The target is a DNA primase/polymerase bifunctional N-terminal domain-containing protein from Streptomyces.

Target sequence, possibly a single domain: MLLPVGRSFDVLEVAEYAGGHALVRLERMGLPLGPVAVTPHGRAQFFVAPGAAAELPELLYRMGWDDADLDLRCLGPGDHITAPPSDLGGLGPVRWLRPPTLDTAGRPPHARLVLGTLAYLSHRAGA

Starting minibinder: MSEVLRAIKKALGGREIRSVNEAPDTLRENEAALFAVEVESGRHYLVVVIREDGRLRGKAKEQ

Here is the predicted structure of the unmutated complex.
């Protein structure tokens, strides 16, 4: 079951460990957040506002991450993700770490609100 | 027709589905799922379906 990326959301993807810690920090900060999925291959997928994939190089440059080899990427137009249904079969064990709600699935936060935390934790995990 | 597909159709408010990604027959309590739907007019929707208190609830947002 594949969802197209780039229409209502882009996806910032990091290692599951880094993403799990980032989510805890972001929630403590009270930031608006979207759904977060975890894949069986150990990736955390943060839903963010569309356009993030095109903006990512500039955002990383402005934050001082342009020379870092981060385990972080952004999925955008032309990409697809497997969305959880957590025990519905046919899709494998992709699961929600932060599930969508009736109001939040189509209104994820701008990447600039979460990227600094994701980059920092991805950098520390790789060190 | 599965109960999940019925919830998707209800969230679309009578718009006829042209295509939708593969949907399960049902969800467990407190499970959520997202669907990409194209309707017969050619418009695209993101539909969320959640089982709460034994009932499937859905909401659609045009992409």
């Amino acid at each position: 079951m594949l969802l197209p990326v780039g229409r209502s959301f882009d996806v910032l993807e990091v290692a599951e460990y880094a993403g799990g810690h980032a989510l805890v920090r972001l929630e403590r900060m009270g930031l608006p957040l979207g759904p977060v999925a975890v894949t069986p291959h150990g990736r955390a997928q943060f839903f963010v506002a569309p356009g993030a994939a095109a903006e990512l190089p500039e955002l990383l440059y402005r934050m001082g991450w342009d020379d870092a080899d981060l385990d972080l990427r952004c999925l955008g137009p032309g990409d697809h993700i497997t969305a959880p249904p957590s025990d519905l079969g046919g899709l494998g064990p992709v699961r929600w770490l932060r599930p969508p709600t009736l109001d939040t699935a189509g209104r994820p936060p701008h990447a600039r609100l979460v990227l600094g935390t994701l980059a920092y934790l991805s950098h520390r995990a790789g060190a | 027709m599965s109960e999940v597909l019925r919830a998707i159709k209800k969230a679309l408010g009578g718009r006829e589905i042209r295509s939708v990604n593969e949907a399960p027959d049902t969800l467990r309590e407190n499970e959520a799922a997202l669907f990409a739907v194209e309707v017969e007019s050619g418009r695209h929707y993101l539909v969320v379906v959640i089982r709460e208190d034994g009932r499937l609830r859905g909401k659609a947002k045009e992409q």

Nothing here is measured: structures and effects on binding are all computed predictions.

Problem 1. Is the binder mutation p.Gln63Phe predicted to be enhancing, neutral or detrimental to affinity?

Solution. Detrimental, so the starting design remains the incumbent. The binder's last residue, Gln63, rests against target Arg7, whereas the variant cannot be placed reliably. A polar side chain may suit this charged loop better than an aromatic ring.

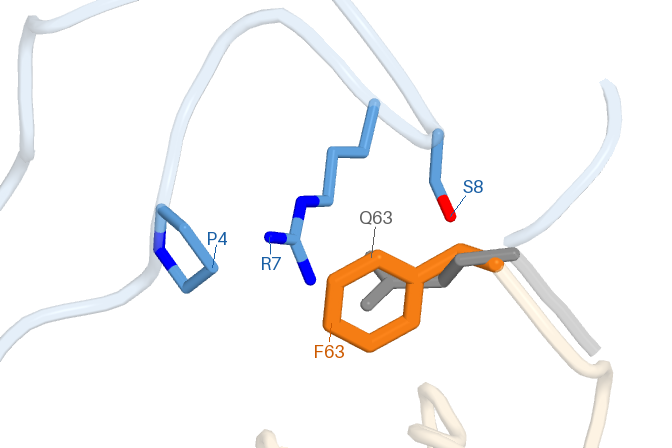
The mutation p.Gln63Phe near target Pro4, Arg7 and Ser8, with the old side chain gray, the new one orange and target residues blue. Throughout, dashed lines are the polar contacts of just the one model drawn; the description keeps to bonds found in a majority of the models.

Problem 2. Suppose p.Ala33Ser and p.Leu34Arg are present. Is the binder expected to be poorer?

Solution. Yes, far poorer, with no dependable binding mode. In the binder's first strand, Ala33 only grazes target Pro84 and Pro85, while Leu34 nestles among target Leu3, Phe47, Trp96 and Pro100. A charge in that hydrophobic patch is the likelier culprit, though neither mutation is tested alone.

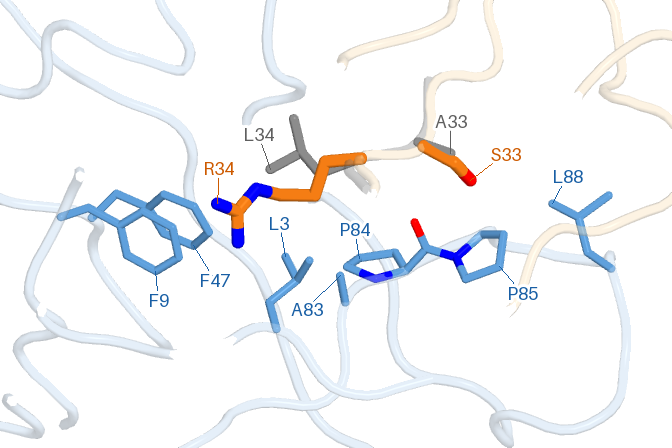
The mutations p.Ala33Ser and p.Leu34Arg, overlaid on the incumbent's pose, near target Leu3, Phe47, Pro84 and Pro85.

Problem 3. How would you characterise the effect of p.Ala23Pro with p.Ala36Asn?

Solution. Favourable: predicted binding improves, and both join the incumbent. Binder loop position 23 gives up a faint touch on target Met1, while first-strand position 36 stays against target Pro4. Binder Leu34 and Leu46 now also reach target Ala105. Proline may stiffen the loop, or asparagine may fit more closely, but their contributions cannot be separated.

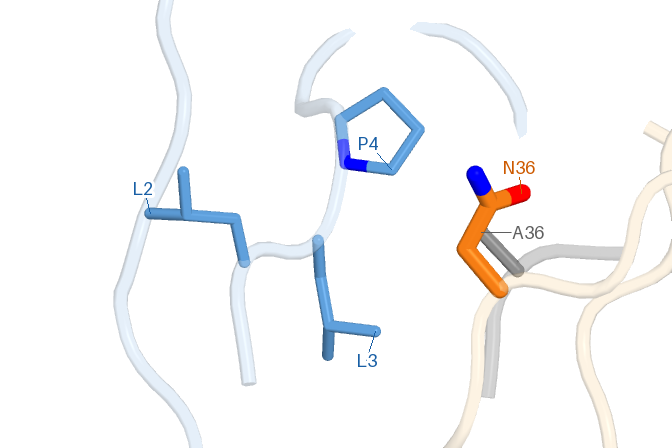
The mutation p.Ala36Asn beside target Leu2, Leu3 and Pro4.

Problem 4. Would p.Ala32Pro with p.Phe35Thr disrupt binding?

Solution. No, modelled binding looks undisturbed, and the incumbent stays. Binder Pro32 keeps alanine's backbone hydrogen bond to target Trp96 and its contact with Pro100, and adds target Pro99. Binder Thr35 only brushes target Met1, where phenylalanine makes firm contact. Elsewhere, binder Pro24 meets Met1, but binder Leu34 leaves target Pro100 and Ala105, and binder Arg28 nears the like-charged target Arg95. Gains and losses may cancel.

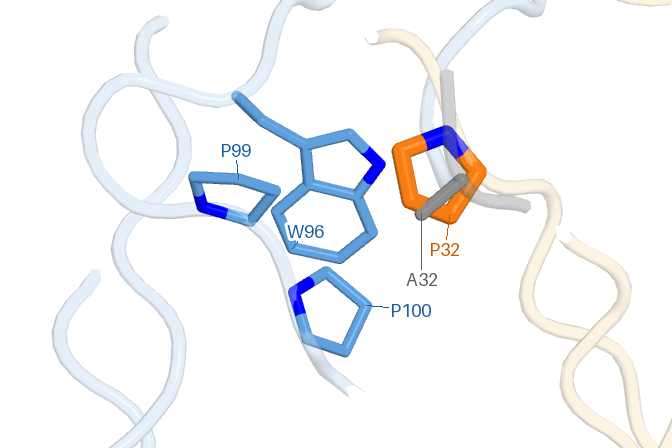
The mutation p.Ala32Pro beside target Trp96, Pro99 and Pro100.

Problem 5. Do p.Leu34Ala and p.Leu46Lys make a better binder?

Solution. No, a much worse one is predicted, with no trustworthy placement. Alanine removes most of the side chain that fills the patch around target Phe47 and Trp96. In the binder's second strand, lysine brings a charge where Leu46 meets target Phe9 and Ala105. Either could undermine the hydrophobic centre.

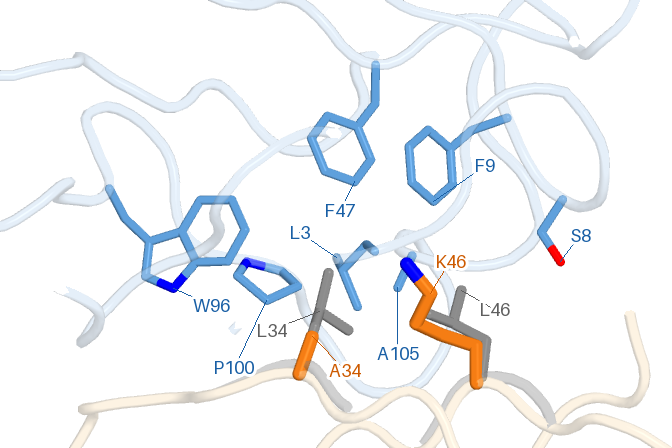
The mutations p.Leu34Ala and p.Leu46Lys, overlaid on the incumbent's pose, near target Phe9, Phe47, Trp96 and Ala105.

Problem 6. How would you classify p.Glu22Gly with p.Leu34Glu: enhancing, neutral or detrimental?

Solution. Strongly detrimental to predicted affinity, leaving the binder's position uncertain. Binder Glu22 hardly reaches target Met1, so suspicion falls on replacing Leu34. A carboxylate is costly to bury among nonpolar residues, although glycine could also loosen the binder's loop.

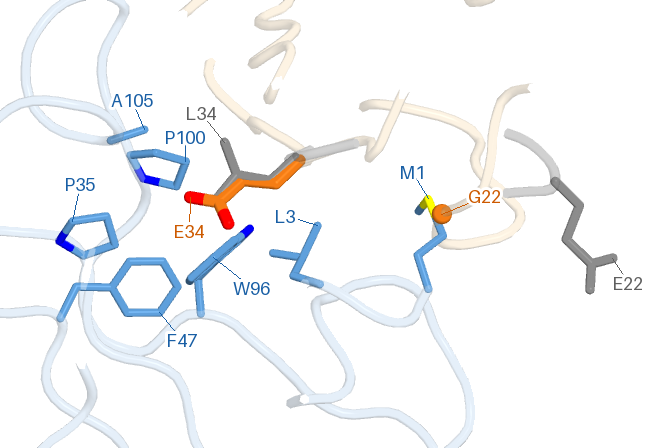
The mutations p.Glu22Gly and p.Leu34Glu, overlaid on the incumbent's pose, near target Met1, Leu3, Phe47 and Trp96.

Problem 7. Suppose the binder carries p.Leu46Phe and p.Arg57Glu. Is it expected to bind more poorly?

Solution. Yes, far more poorly, and no convincing complex emerges. In the incumbent, Leu46 sits against target Phe9 and Ala105, and third-strand Arg57 lies on target Leu102. The ring may crowd the first site, or the shorter, oppositely charged glutamate may upset the second.

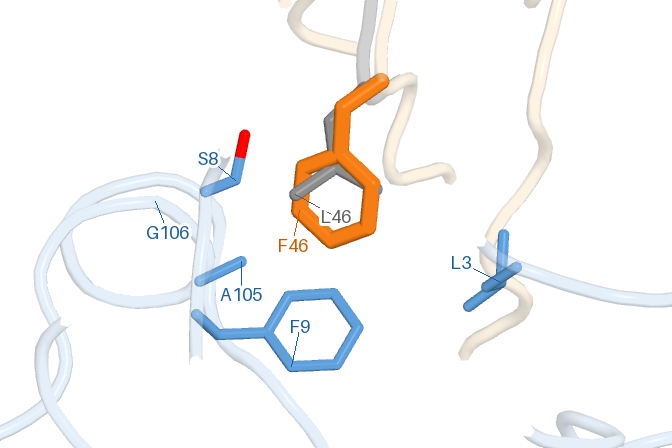
The mutation p.Leu46Phe among target Leu3, Phe9 and Ala105.

Problem 8. What is the effect of p.Glu22Leu with p.Arg57Gly?

Solution. Unfavourable: computed binding suffers greatly. Binder Leu22 finds no lasting partner, and Gly57 retains only a trace of arginine's contact with target Leu102. Glycine also tends to destabilise strands, which may matter here, but a cost from the new loop leucine cannot be excluded.

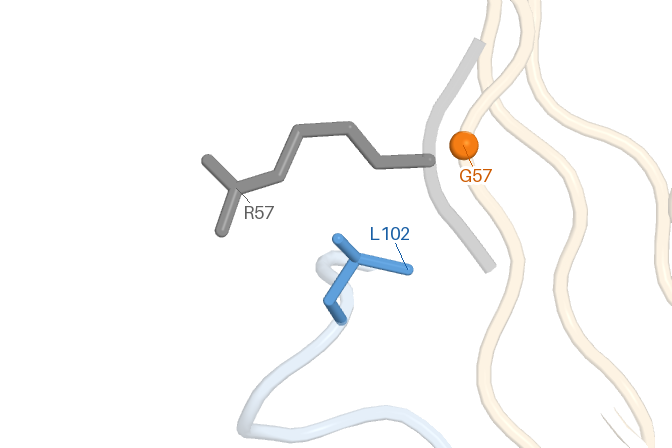
The mutation p.Arg57Gly beside target Leu102.

Problem 9. Would p.Arg18Lys disrupt binding?

Solution. No, predicted binding is about the same, and the incumbent keeps Arg18. Both side chains are positive, and neither engages the target from this loop. Binder Arg57 loses its packing against target Leu102 at no evident cost, suggesting that this contact alone does not explain the previous trial.

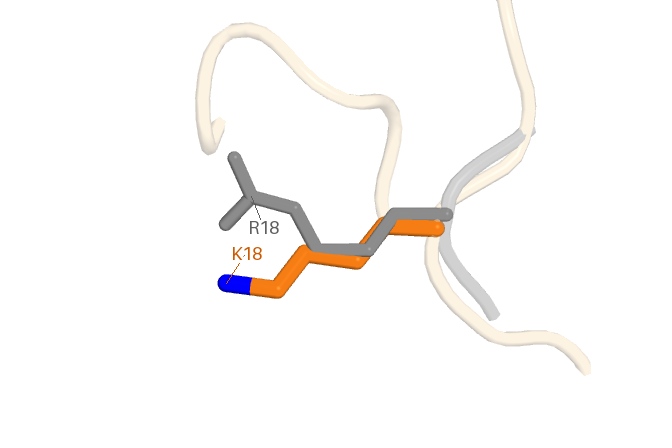
The mutation p.Arg18Lys, with no target residue near enough to draw.

Problem 10. Does p.Leu46Lys alone make a better binder?

Solution. No, the prediction is far worse, and the variant has no reliable docking position. This isolates one mutation from trial 5 and shows that it suffices for a large loss. The nonpolar surface of target Phe9 and Ala105 probably cannot compensate for stripping water from lysine's charge.

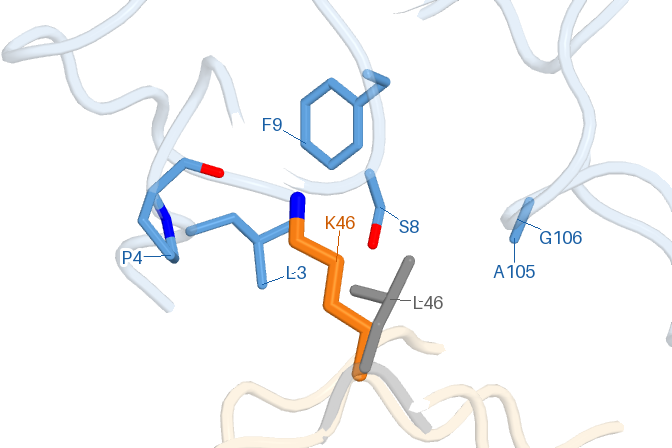
The mutation p.Leu46Lys, overlaid on the incumbent's pose, near target Leu3, Phe9 and Ala105.

Problem 11. Is p.Ala32Leu with p.Ile50Leu enhancing, neutral or detrimental?

Solution. Severely detrimental to modelled affinity, and the binder sits differently. Its residue 32 loses the backbone hydrogen bond to target Trp96 and trades target Pro100 for Ala105. Binder residue 50 keeps target Thr101 and Leu102 and adds Pro100. Perhaps leucine is too bulky where alanine and proline fit, though altered branching at 50 may contribute.

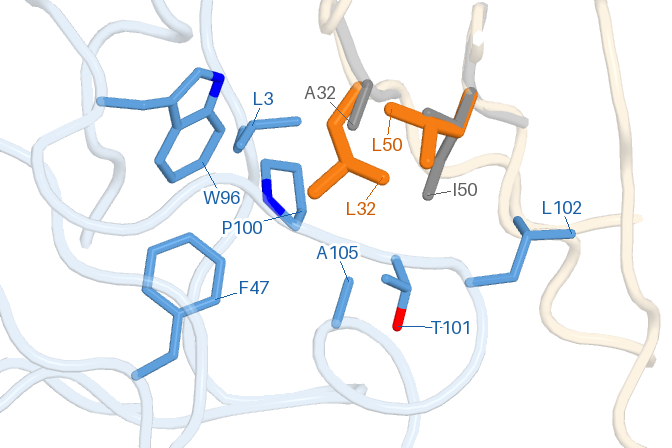
The mutations p.Ala32Leu and p.Ile50Leu, with the old binder overlaid on the new pose, near target Trp96, Pro100, Leu102 and Ala105.

Problem 12. Suppose p.Gly58Trp and p.Lys59Arg are present. Is a poorer binder predicted?

Solution. No, a better one, which becomes the incumbent. Binder Arg59 preserves lysine's salt bridge to target Asp103 and its packing against target Leu102, and adds a hydrogen bond to that leucine's backbone. Binder Trp58, like glycine, scarcely meets Leu102. Target Ala105 passes from binder Leu34 and Leu46 to Val48. Arginine's extra hydrogen-bond donors may help, as may removing glycine from a strand.

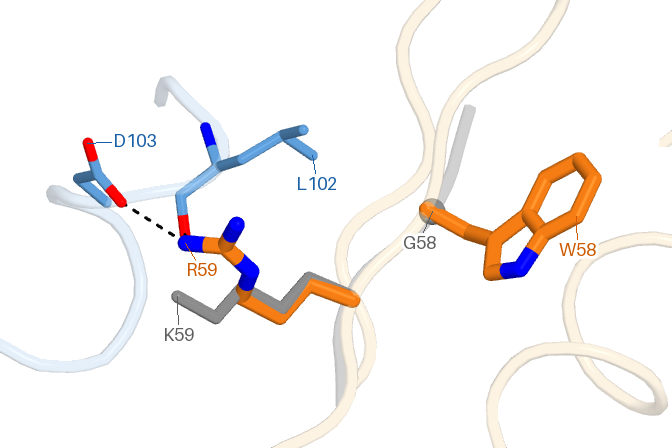
The mutations p.Gly58Trp and p.Lys59Arg beside target Leu102 and Asp103.

Problem 13. How would you characterise p.Ile50Met with p.Arg57Tyr?

Solution. Unfavourable: predicted binding suffers badly. Both binder positions still touch target Leu102, and Met50 also reaches target Thr101, a contact the current incumbent lacks. The contacts do not explain the loss.

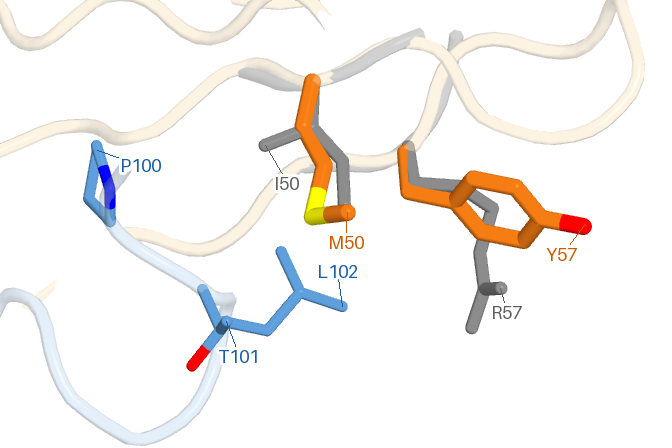
The mutations p.Ile50Met and p.Arg57Tyr beside target Pro100, Thr101 and Leu102.

Problem 14. Would p.His44Glu disrupt binding?

Solution. No, it enhances predicted binding and enters the incumbent. In the binder's second strand, His44 leans on target Arg7 and hydrogen-bonds to it. Glu44 forms a salt bridge instead. Pairing a negative side chain with this positive loop residue probably accounts for the gain.

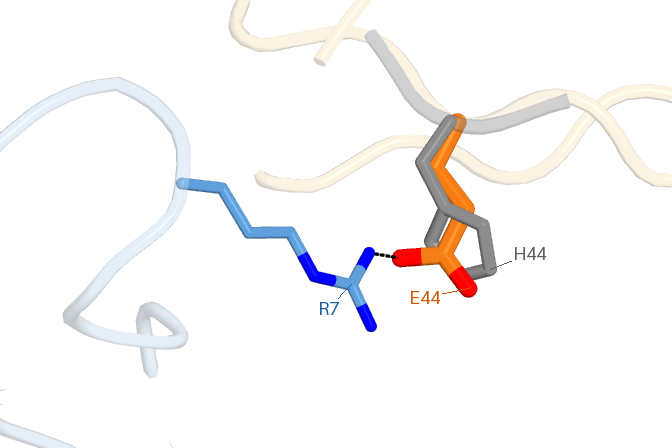
The mutation p.His44Glu beside target Arg7.

Problem 15. Do p.Phe35Tyr and p.Asn36Thr make a better binder?

Solution. No, a far worse one is predicted. Binder positions 35 and 36 still meet target Met1 and Pro4, respectively. Binder Gln63 gains a backbone hydrogen bond to target Arg7, while binder Pro24 parts from target Pro85. These small shifts leave so large a decline unexplained.

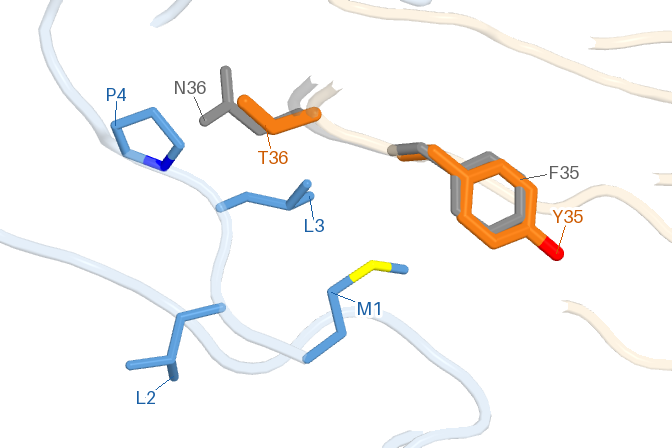
The mutations p.Phe35Tyr and p.Asn36Thr along target Met1, Leu2, Leu3 and Pro4.

Problem 16. Is p.Leu34Phe enhancing, neutral or detrimental?

Solution. Highly detrimental to computed affinity. Binder Phe34 retains target Leu3, Phe47, Trp96 and Pro100 and adds Ala105. Nearby, binder Ile50 gains target Thr101, but binder Val48 loses target Leu102. The larger ring may disturb neighbouring packing, which suggests that this site selects for shape as well as hydrophobicity.

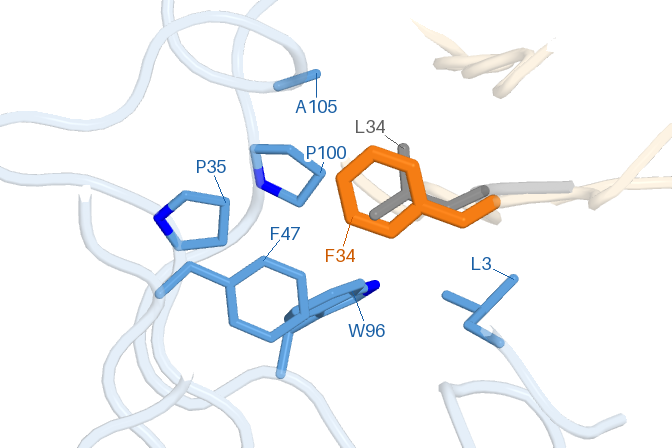
The mutation p.Leu34Phe among target Leu3, Phe47, Trp96, Pro100 and Ala105.

Problem 17. Suppose p.Asn21Ser and p.Glu44Arg are introduced. Is the binder expected to be poorer?

Solution. Yes, poorer. Binder Ser21 still touches target Met1 but lacks asparagine's hydrogen bond to the backbone of target Leu2. Binder Arg44 lies against target Arg7, replacing a salt bridge with neighbouring positive charges. Both the lost bond and the repulsion plausibly contribute.

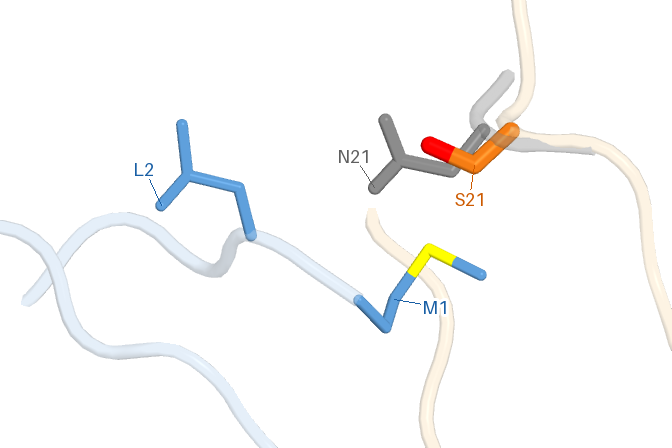
The mutation p.Asn21Ser beside target Met1 and Leu2.

Problem 18. What is the effect of p.Leu46Met?

Solution. Unfavourable: modelled binding suffers. Binder Leu46 now contacts target Leu3 and Phe9. Methionine keeps Phe9 but exchanges Leu3 for target Ser8 and Ala105. Its flexible, unbranched chain probably fills this site less snugly.

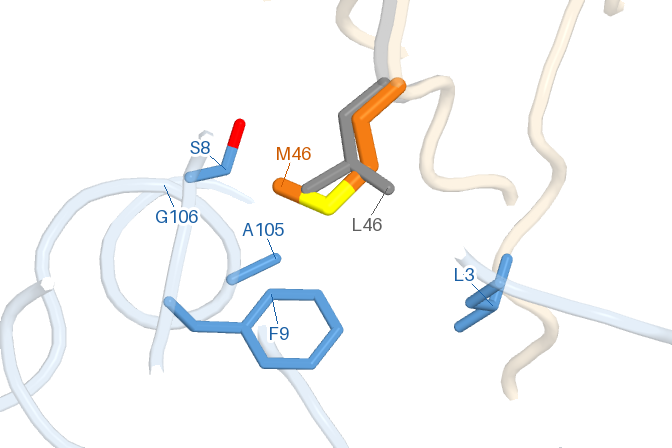
The mutation p.Leu46Met among target Leu3, Ser8, Phe9 and Ala105.

The best design is the incumbent from trial 14, predicted to bind far better than the start. It carries p.Ala23Pro, p.Ala36Asn, p.His44Glu, p.Gly58Trp and p.Lys59Arg.

Final sequence: MSEVLRAIKKALGGREIRSVNEPPDTLRENEAALFNVEVESGREYLVVVIREDGRLRWRAKEQ

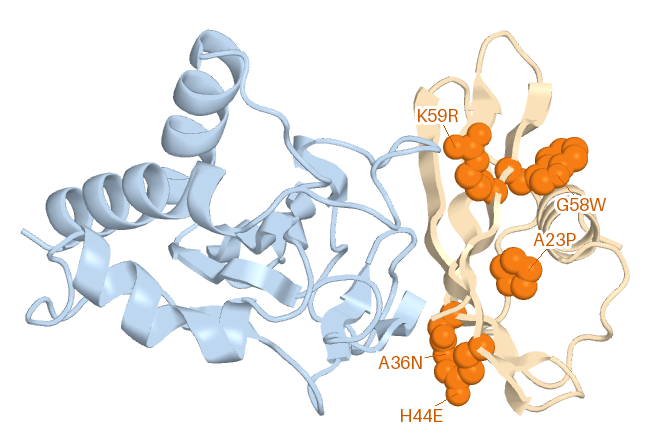
The final complex, with the target pale blue, the binder pale orange and side chains that differ from the start as orange spheres.

What, then, does this target want? The predictions favour a closely fitted hydrophobic centre: binder Leu34 against target Leu3, Phe47, Trp96 and Pro100, binder Leu46 against target Leu3 and Phe9, and binder Val48 and Ile50 against target Leu102. A compact residue at binder position 32 appears to preserve the backbone hydrogen bond to target Trp96.

Around that centre, they favour complementary polar groups: binder Glu44 for target Arg7, binder Arg59 for target Asp103, and probably binder Asn21 for the backbone of target Leu2. The binder's Pro23 with Asn36, and Trp58 with Arg59, are supported only as pairs. Its Arg57 is prudent to keep, although every replacement comes with a second mutation.

The predictions argue against charges or aromatic rings at binder positions 34 and 46, even methionine at 46, and probably a positive charge facing target Arg7. Above all, they favour leucine's size and shape at those two central positions over side chains that simply touch more of the target.